Side-chain changes in a minibinder against a tetratricopeptide repeat protein

The target, a tetratricopeptide repeat protein from Alteromonadales: MEEKIDILFYLFGTCMVFWLVRTAFALKKLLFPRVNERFIKRINDWDSKAEYNSILENVDSFIKMFPGESDFVWAKARALYKVGEHDKALELFEALSKSEPSWKESADSYINSIKEQRDA

The starting minibinder, 70 residues long: SMREFLEALLEFLKIQKAFIEAHIKYLNKRFKETEYNSPENRGVQFALMVAFDQLELVEEDIDAVEKALQ

This is the structural model for those sequences.
Amino acid sequence: MEEKIDILFYLFGTCMVFWLVRTAFALKKLLFPRVNERFIKRINDWDSKAEYNSILENVDSFIKMFPGESDFVWAKARALYKVGEHDKALELFEALSKSEPSWKESADSYINSIKEQRDA
Amino acid sequence: SMREFLEALLEFLKIQKAFIEAHIKYLNKRFKETEYNSPENRGVQFALMVAFDQLELVEEDIDAVEKALQ
Repeated sequence: MEEKIDILFYLFGTCMVFWLVRTAFALKKLLFPRVNERFIKRINDWDSKAEYNSILENVDSFIKMFPGESDFVWAKARALYKVGEHDKALELFEALSKSEPSWKESADSYINSIKEQRDA
Repeated sequence: SMREFLEALLEFLKIQKAFIEAHIKYLNKRFKETEYNSPENRGVQFALMVAFDQLELVEEDIDAVEKALQ
């Protein structure tokens, strides 16, 4: 029985070392530039897997943390559209179309789609 | 056996992922509850950045172990 307790402490210690190394590596990644690119990658991964609720639970934090990054506002608008919240999505697409030339054509396409569904 | 070890490692990694995901939900709640850019809010921002990097690393480990089990 004491041997199994020793084995348990060894396994726990090994797990603690893995956890500490993972934490240190995560902190090292945070010190490099382009932290926002990793969050953009996370958002894009959720979008590609159709995990729109994960986007919606987290994207407001990302928008406030990185206010110059329009990719997060775009991801929020798309996620809202995909979950059926068309009024909220329309608001964001219209804001993007007005303020972000790079998104205007894509945003206008979604705006037109939403308006066609309403008018049909 | 190696397969039994990998299956145990996969379960451990999935538990760690679930813990990180739960921690992120708490951090998002604290981010909304704290005044933007107060000292506590900035600490939550830092914790969110670390937590999402940890999530990425554990997901990579899970994927590698799942591929090894194929």

The site lay almost entirely on target helices. It combined nonpolar side chains, including Trp19, Leu30, Phe39, Trp46, Phe62 and Met65, with the positively charged Arg22, Lys29, Arg38, Arg42 and Lys64. The binder faced it with two helices and the loop between them.

All structures and binding effects described here are model predictions, not experimental findings. Each candidate changed one or two binder residues in the baseline, the best design up to that point, and was compared with it.

Candidate 1. With serine in place of Glu59, predicted binding was reduced. This glutamate, on the binder's second helix, had formed a salt bridge with the target's Arg42. Serine is short and uncharged, so it probably could not replace that pairing, and the model found no reliable placement for the binder.

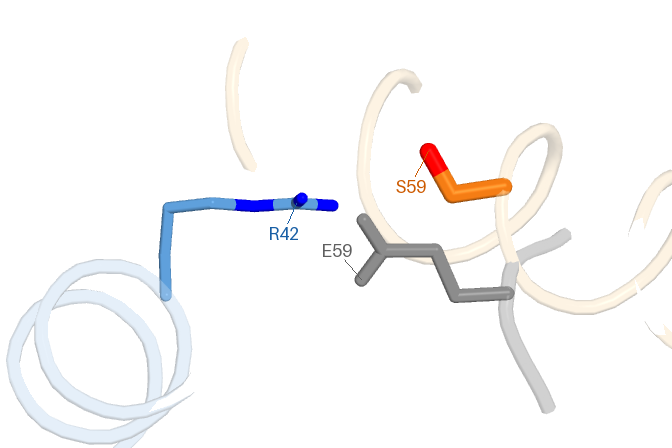
Serine in place of Glu59 near the target's Arg42, with the old side chain in gray, the new one in orange and target residues in blue, as in all the close-ups. The close-ups each come from a single predicted structure, whose polar contacts are dashed; some don't hold up in repeat predictions, and the text doesn't count them.

Candidate 2. Methionine in place of Glu56, together with alanine in place of Glu59, was disfavored by the calculation. The glutamates had paired with the target's Lys29 and Arg42, respectively, and neither replacement carries a charge. The modelled complex became uncertain, and the share of the loss due to position 56 could not be separated out.

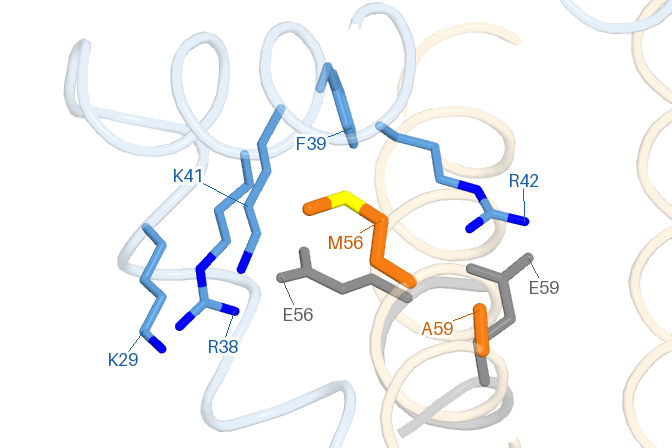
Methionine in place of Glu56 and alanine in place of Glu59, with the target's Lys29, Arg38 and Arg42.

Candidate 3. For methionine in place of Phe12 and alanine in place of Phe31, the predicted effect was negative. Both rings belonged to the first helix: Phe12 had rested on the target's Cys15, and Phe31 on its Ser61, Lys64 and Met65. No dependable binding arrangement emerged. Lost packing is a plausible cause, although either change could have been responsible.

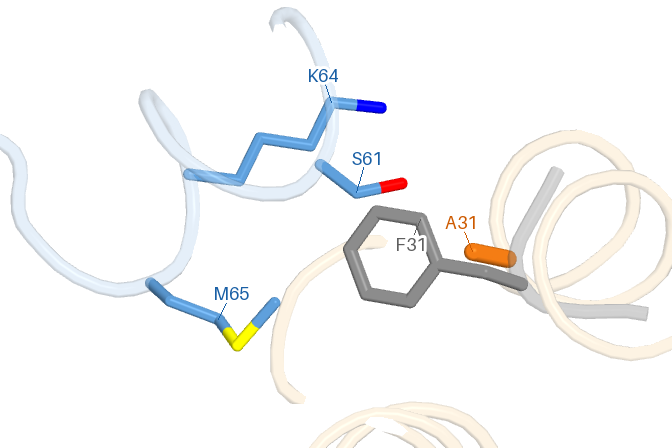
Alanine in place of Phe31, with the target's Ser61, Lys64 and Met65.

Candidate 4. Isoleucine in place of both Val50 and Leu57 left predicted binding essentially unchanged. Val50 had only grazed the target, whereas Ile50 packed against its Leu30. Ile57 kept the leucine's contact with the target's Arg22 and added Phe25 and Ala26, while the binder's Phe46 lost touch with the target's Leu27. These conservative swaps seemed to redistribute packing without net benefit, and the starting design remained the baseline.

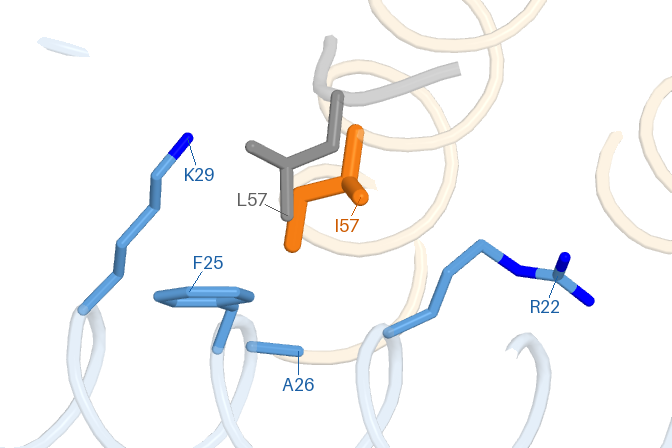
Isoleucine in place of Leu57, with the target's Arg22, Phe25, Ala26 and Lys29.

Candidate 5. Threonine in place of Phe31, combined with leucine in place of Asp53, was computed to be favorable. Thr31 stayed against the target's Ser61, left Met65 and made a backbone hydrogen bond to Lys64. Leu53 gave up the aspartate's salt bridge with the target's Arg38 but added Leu30 to its contacts with Ala26 and Lys29, a largely nonpolar setting that may suit leucine better. Nearby, the binder's Leu48 and Met49 gained packing on the target's Met65 and Phe66, respectively. Neither change could be credited alone, and both entered the baseline.

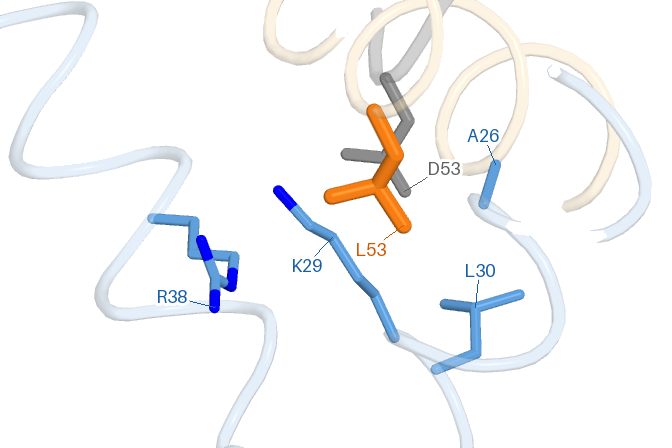
Leucine in place of Asp53, with the target's Ala26, Lys29, Leu30 and Arg38.

Candidate 6. With aspartate in place of Leu57, predicted binding was improved. In the current baseline, the leucine had lain against the target's Phe25 and Lys29. Aspartate formed a salt bridge with that lysine, while the binder's Glu60 lost its own bridge to it. Position 57 may simply have been the better place from which to offer a negative charge. The change was carried forward.

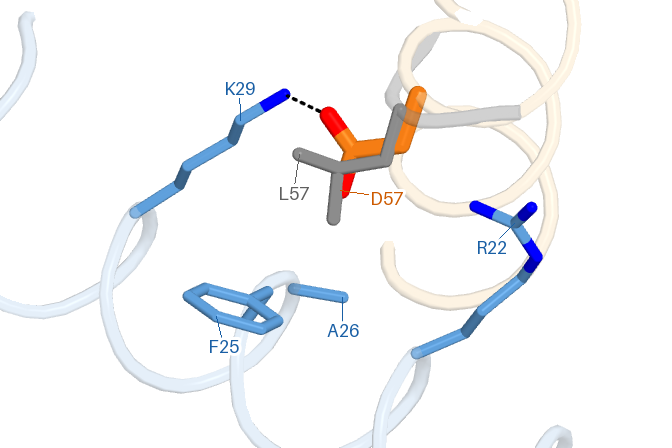
Aspartate in place of Leu57, with the target's Arg22, Phe25, Ala26 and Lys29.

Candidate 7. Glutamine in place of Glu59 was strongly disfavored by the calculation, and the binder could not be positioned with confidence. Glutamine has nearly the size and shape of glutamate and can still form hydrogen bonds, but it is neutral. The result therefore pointed to the charge itself as what mattered opposite the target's Arg42.

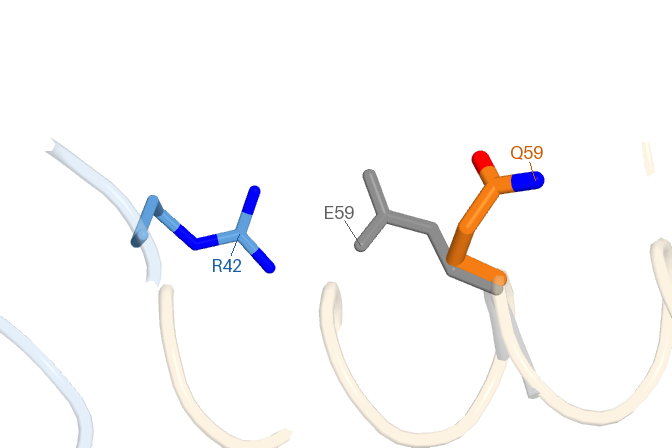
Glutamine in place of Glu59, with the target's Arg42.

Candidate 8. For arginine in place of Glu59, the predicted effect was strongly negative. The change removed the partner of the target's Arg42 and introduced a like charge, which would be expected to repel it. No trustworthy complex was obtained. Since neutral replacements had also fared badly, the missing negative charge may have been explanation enough.

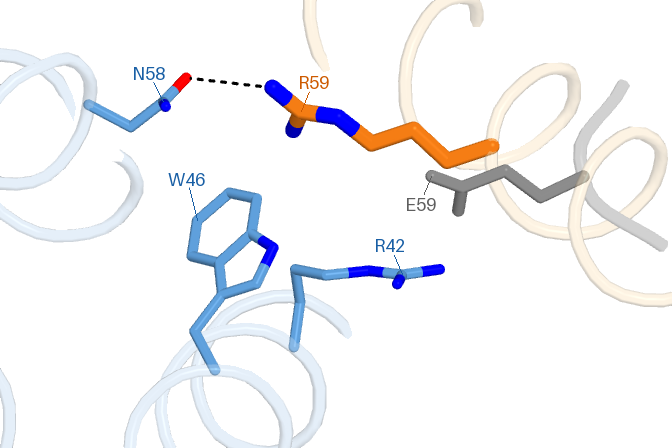
Arginine in place of Glu59, with the target's Arg42, Trp46 and Asn58.

Candidate 9. Glutamine in place of Val50 made no real difference to predicted binding. Valine had brushed the target's Ala26, Leu27 and Leu30, and glutamine made similarly faint contact with Thr23, Ala26 and Leu27. The position apparently contributed too little for its polarity to matter, and valine was retained.

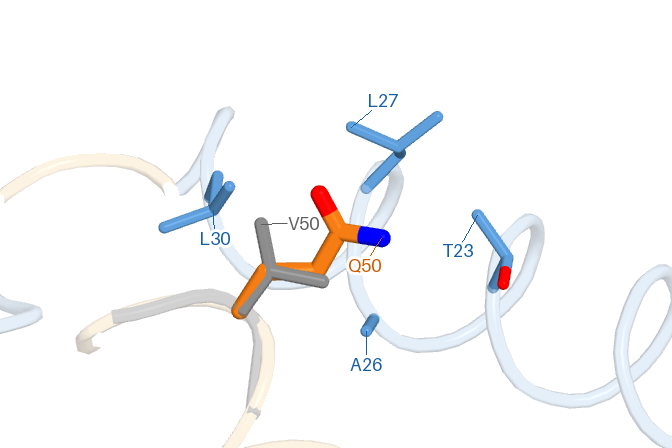
Glutamine in place of Val50, with the target's Thr23, Ala26, Leu27 and Leu30.

Candidate 10. Tryptophan in place of Leu55 was computed to be highly unfavorable. The leucine had packed against the target's Arg42, the same residue that paired with the binder's Glu59. Tryptophan can stack on arginine, but its large, rigid ring may not have fitted here. The model gave no convincing arrangement in which to check that explanation.

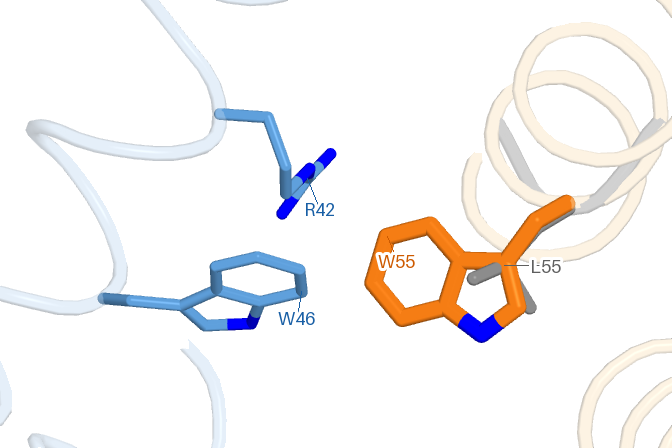
Tryptophan in place of Leu55, with the target's Arg42 and Trp46.

Candidate 11. With glutamate in place of Val58, the predicted effect was positive. Valine had merely touched the target's Arg22, whereas glutamate formed a salt bridge with it. On the binder's first helix, Leu13 also gained packing on the target's Phe18, and Gln16 packed against and hydrogen-bonded to its Trp19. The charge pair and these added contacts probably both helped, and Glu58 joined the baseline.

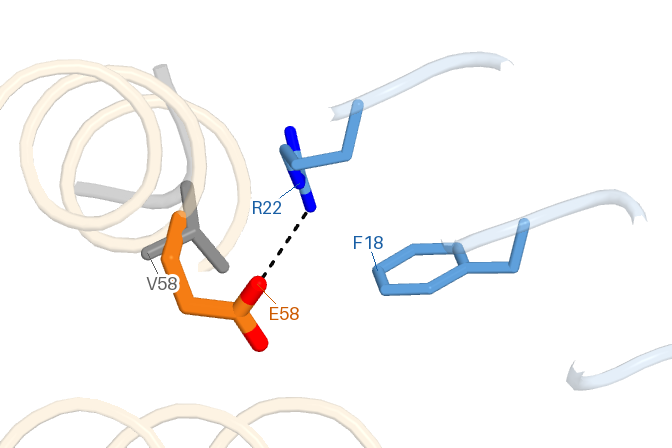
Glutamate in place of Val58, with the target's Phe18 and Arg22.

Candidate 12. Leucine in place of Gln45 was favored by the calculation. The glutamine, in the second helix, had leaned on the target's Lys64, and leucine kept that contact while extending to Ser61. Lysine has a hydrocarbon stem beneath its charged tip, which may explain why a nonpolar neighbor suited it. This candidate became the baseline.

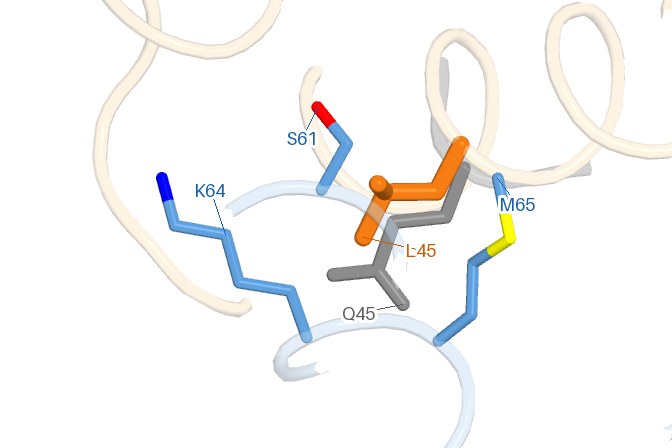
Leucine in place of Gln45, with the target's Ser61, Lys64 and Met65.

Candidate 13. With tyrosine in place of Phe46 and valine in place of Leu53, predicted binding was greatly reduced. Tyr46 packed on the target's Leu27 and Leu30, as phenylalanine had. The shorter Val53 still met the target's Ala26, Lys29 and Leu30, but lost leucine's reach to Phe39 and its backbone hydrogen bond to Lys29. First-helix contacts with the target's Phe18 and Trp19 were also lost. This cast suspicion on the valine, though a cost from tyrosine's hydroxyl could not be excluded.

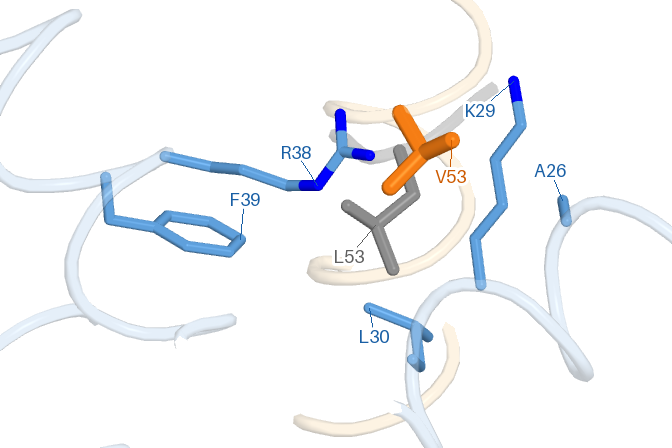
Valine in place of Leu53, with the target's Ala26, Lys29, Leu30 and Phe39.

Candidate 14. Asparagine in place of His23 was computed to be about neutral. Neither side chain at this first-helix position made lasting contact with the target, so there was presumably little to gain or lose. Histidine stayed.

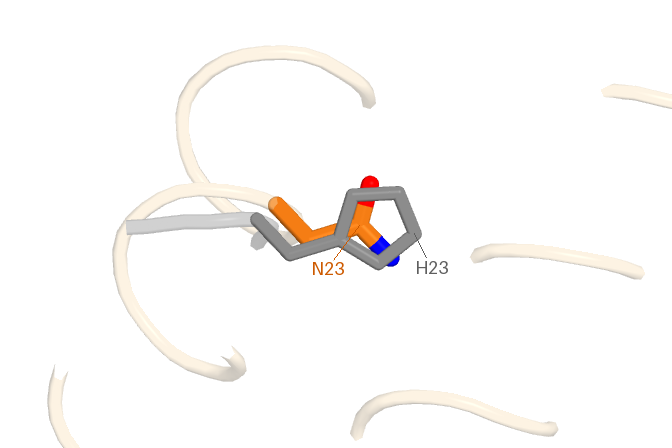
Asparagine in place of His23, with no target residue near enough to be drawn.

Candidate 15. For serine in place of Phe52, the calculation gave a large negative effect. The phenylalanine ring had nestled among the target's Phe39, Arg42, Trp46, Asn58 and Phe62, and serine reached only Phe39. A small polar side chain probably left this aromatic-rich pocket unfilled, and new packing by the binder's Asn28 and Thr31 did not compensate.

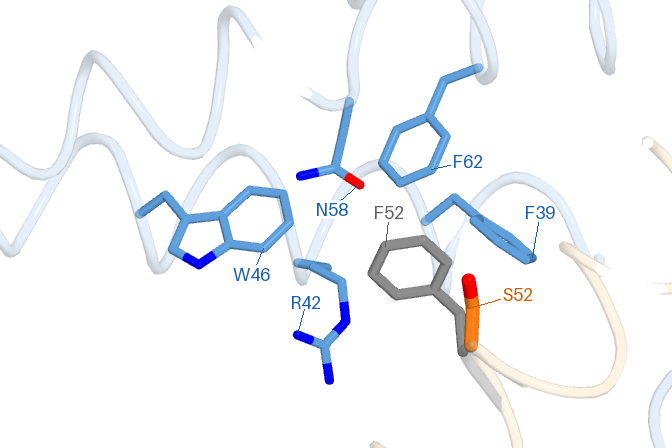
Serine in place of Phe52, with the target's Phe39, Arg42, Trp46, Asn58 and Phe62.

Candidate 16. Glutamate in place of Phe19 left predicted binding about the same. Phenylalanine had packed against the target's Trp19, which glutamate scarcely reached. The contacts alone did not explain why that loss cost so little. The change was not adopted.

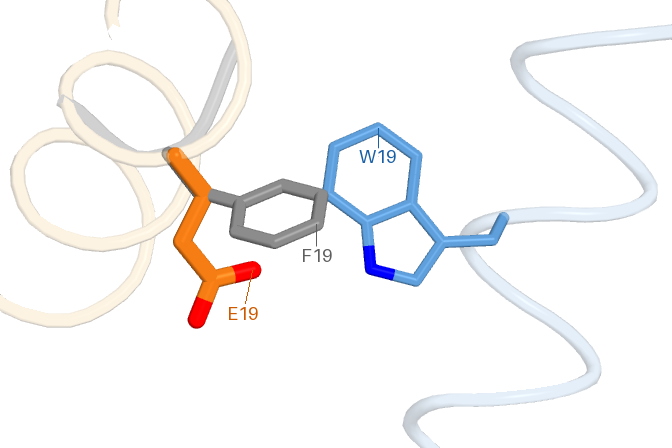
Glutamate in place of Phe19, with the target's Trp19.

Candidate 17. Leucine in place of Phe46 was neither favored nor disfavored by the calculation. The ring had covered the target's Leu27 and Leu30, while leucine only skimmed Leu30. The binder's Leu53 gained contact with the target's Val35, and a few other contacts fell away. Close packing at position 46 appeared dispensable, and the baseline stood.

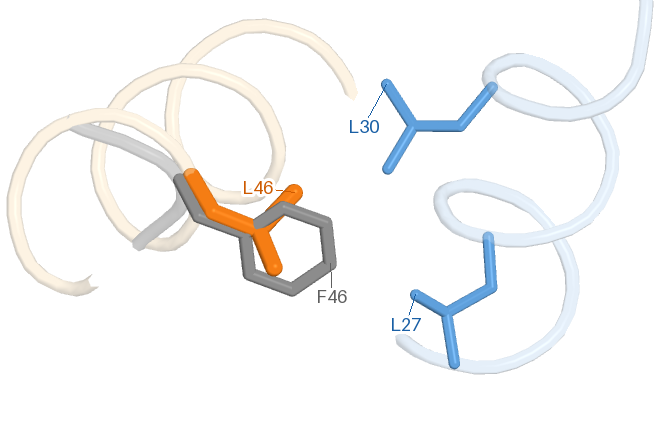
Leucine in place of Phe46, with the target's Leu27 and Leu30.

The best design overall was candidate 12, which carried Thr31, Leu45, Leu53, Asp57 and Glu58. Its predicted binding was greatly improved over the start, and its interface was modelled with confidence.

Its sequence: SMREFLEALLEFLKIQKAFIEAHIKYLNKRTKETEYNSPENRGVLFALMVAFLQLEDEEEDIDAVEKALQ

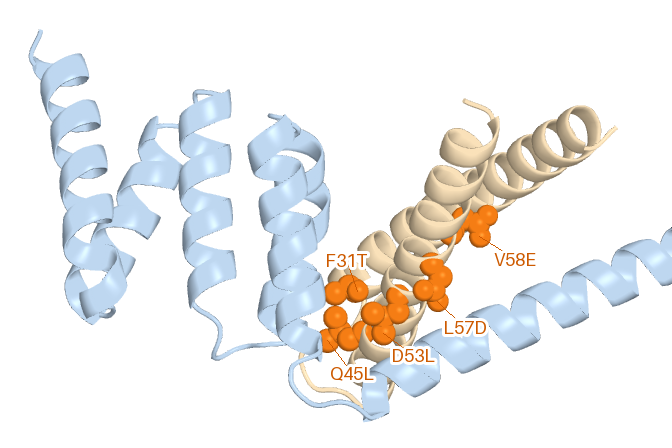
The whole final complex, with the target in pale blue, the binder in pale orange and side chains that differ from the start as orange spheres.

Against this target, the predictions favored a nonpolar core flanked by acidic side chains, mostly on the binder's second helix. The core called for a large hydrophobic residue such as Phe52 in the pocket around the target's Phe39, Trp46 and Phe62, with leucine at binder position 55 against the target's Arg42 and at 45 beside its Lys64. Leu53 near the target's Leu30 was favored together with Thr31, though neither was tested alone. Negative charge was preferred at binder positions 57, 58 and 59, opposite the target's Lys29, Arg22 and Arg42, respectively.

The predictions argued against removing or reversing the charge of Glu59, shrinking Phe52 to serine, enlarging Leu55 to tryptophan, and pairing Tyr46 with Val53 or Met12 with Ala31. Binder positions 19, 23, 46 and 50 tolerated the single changes tried there but showed no predicted gain.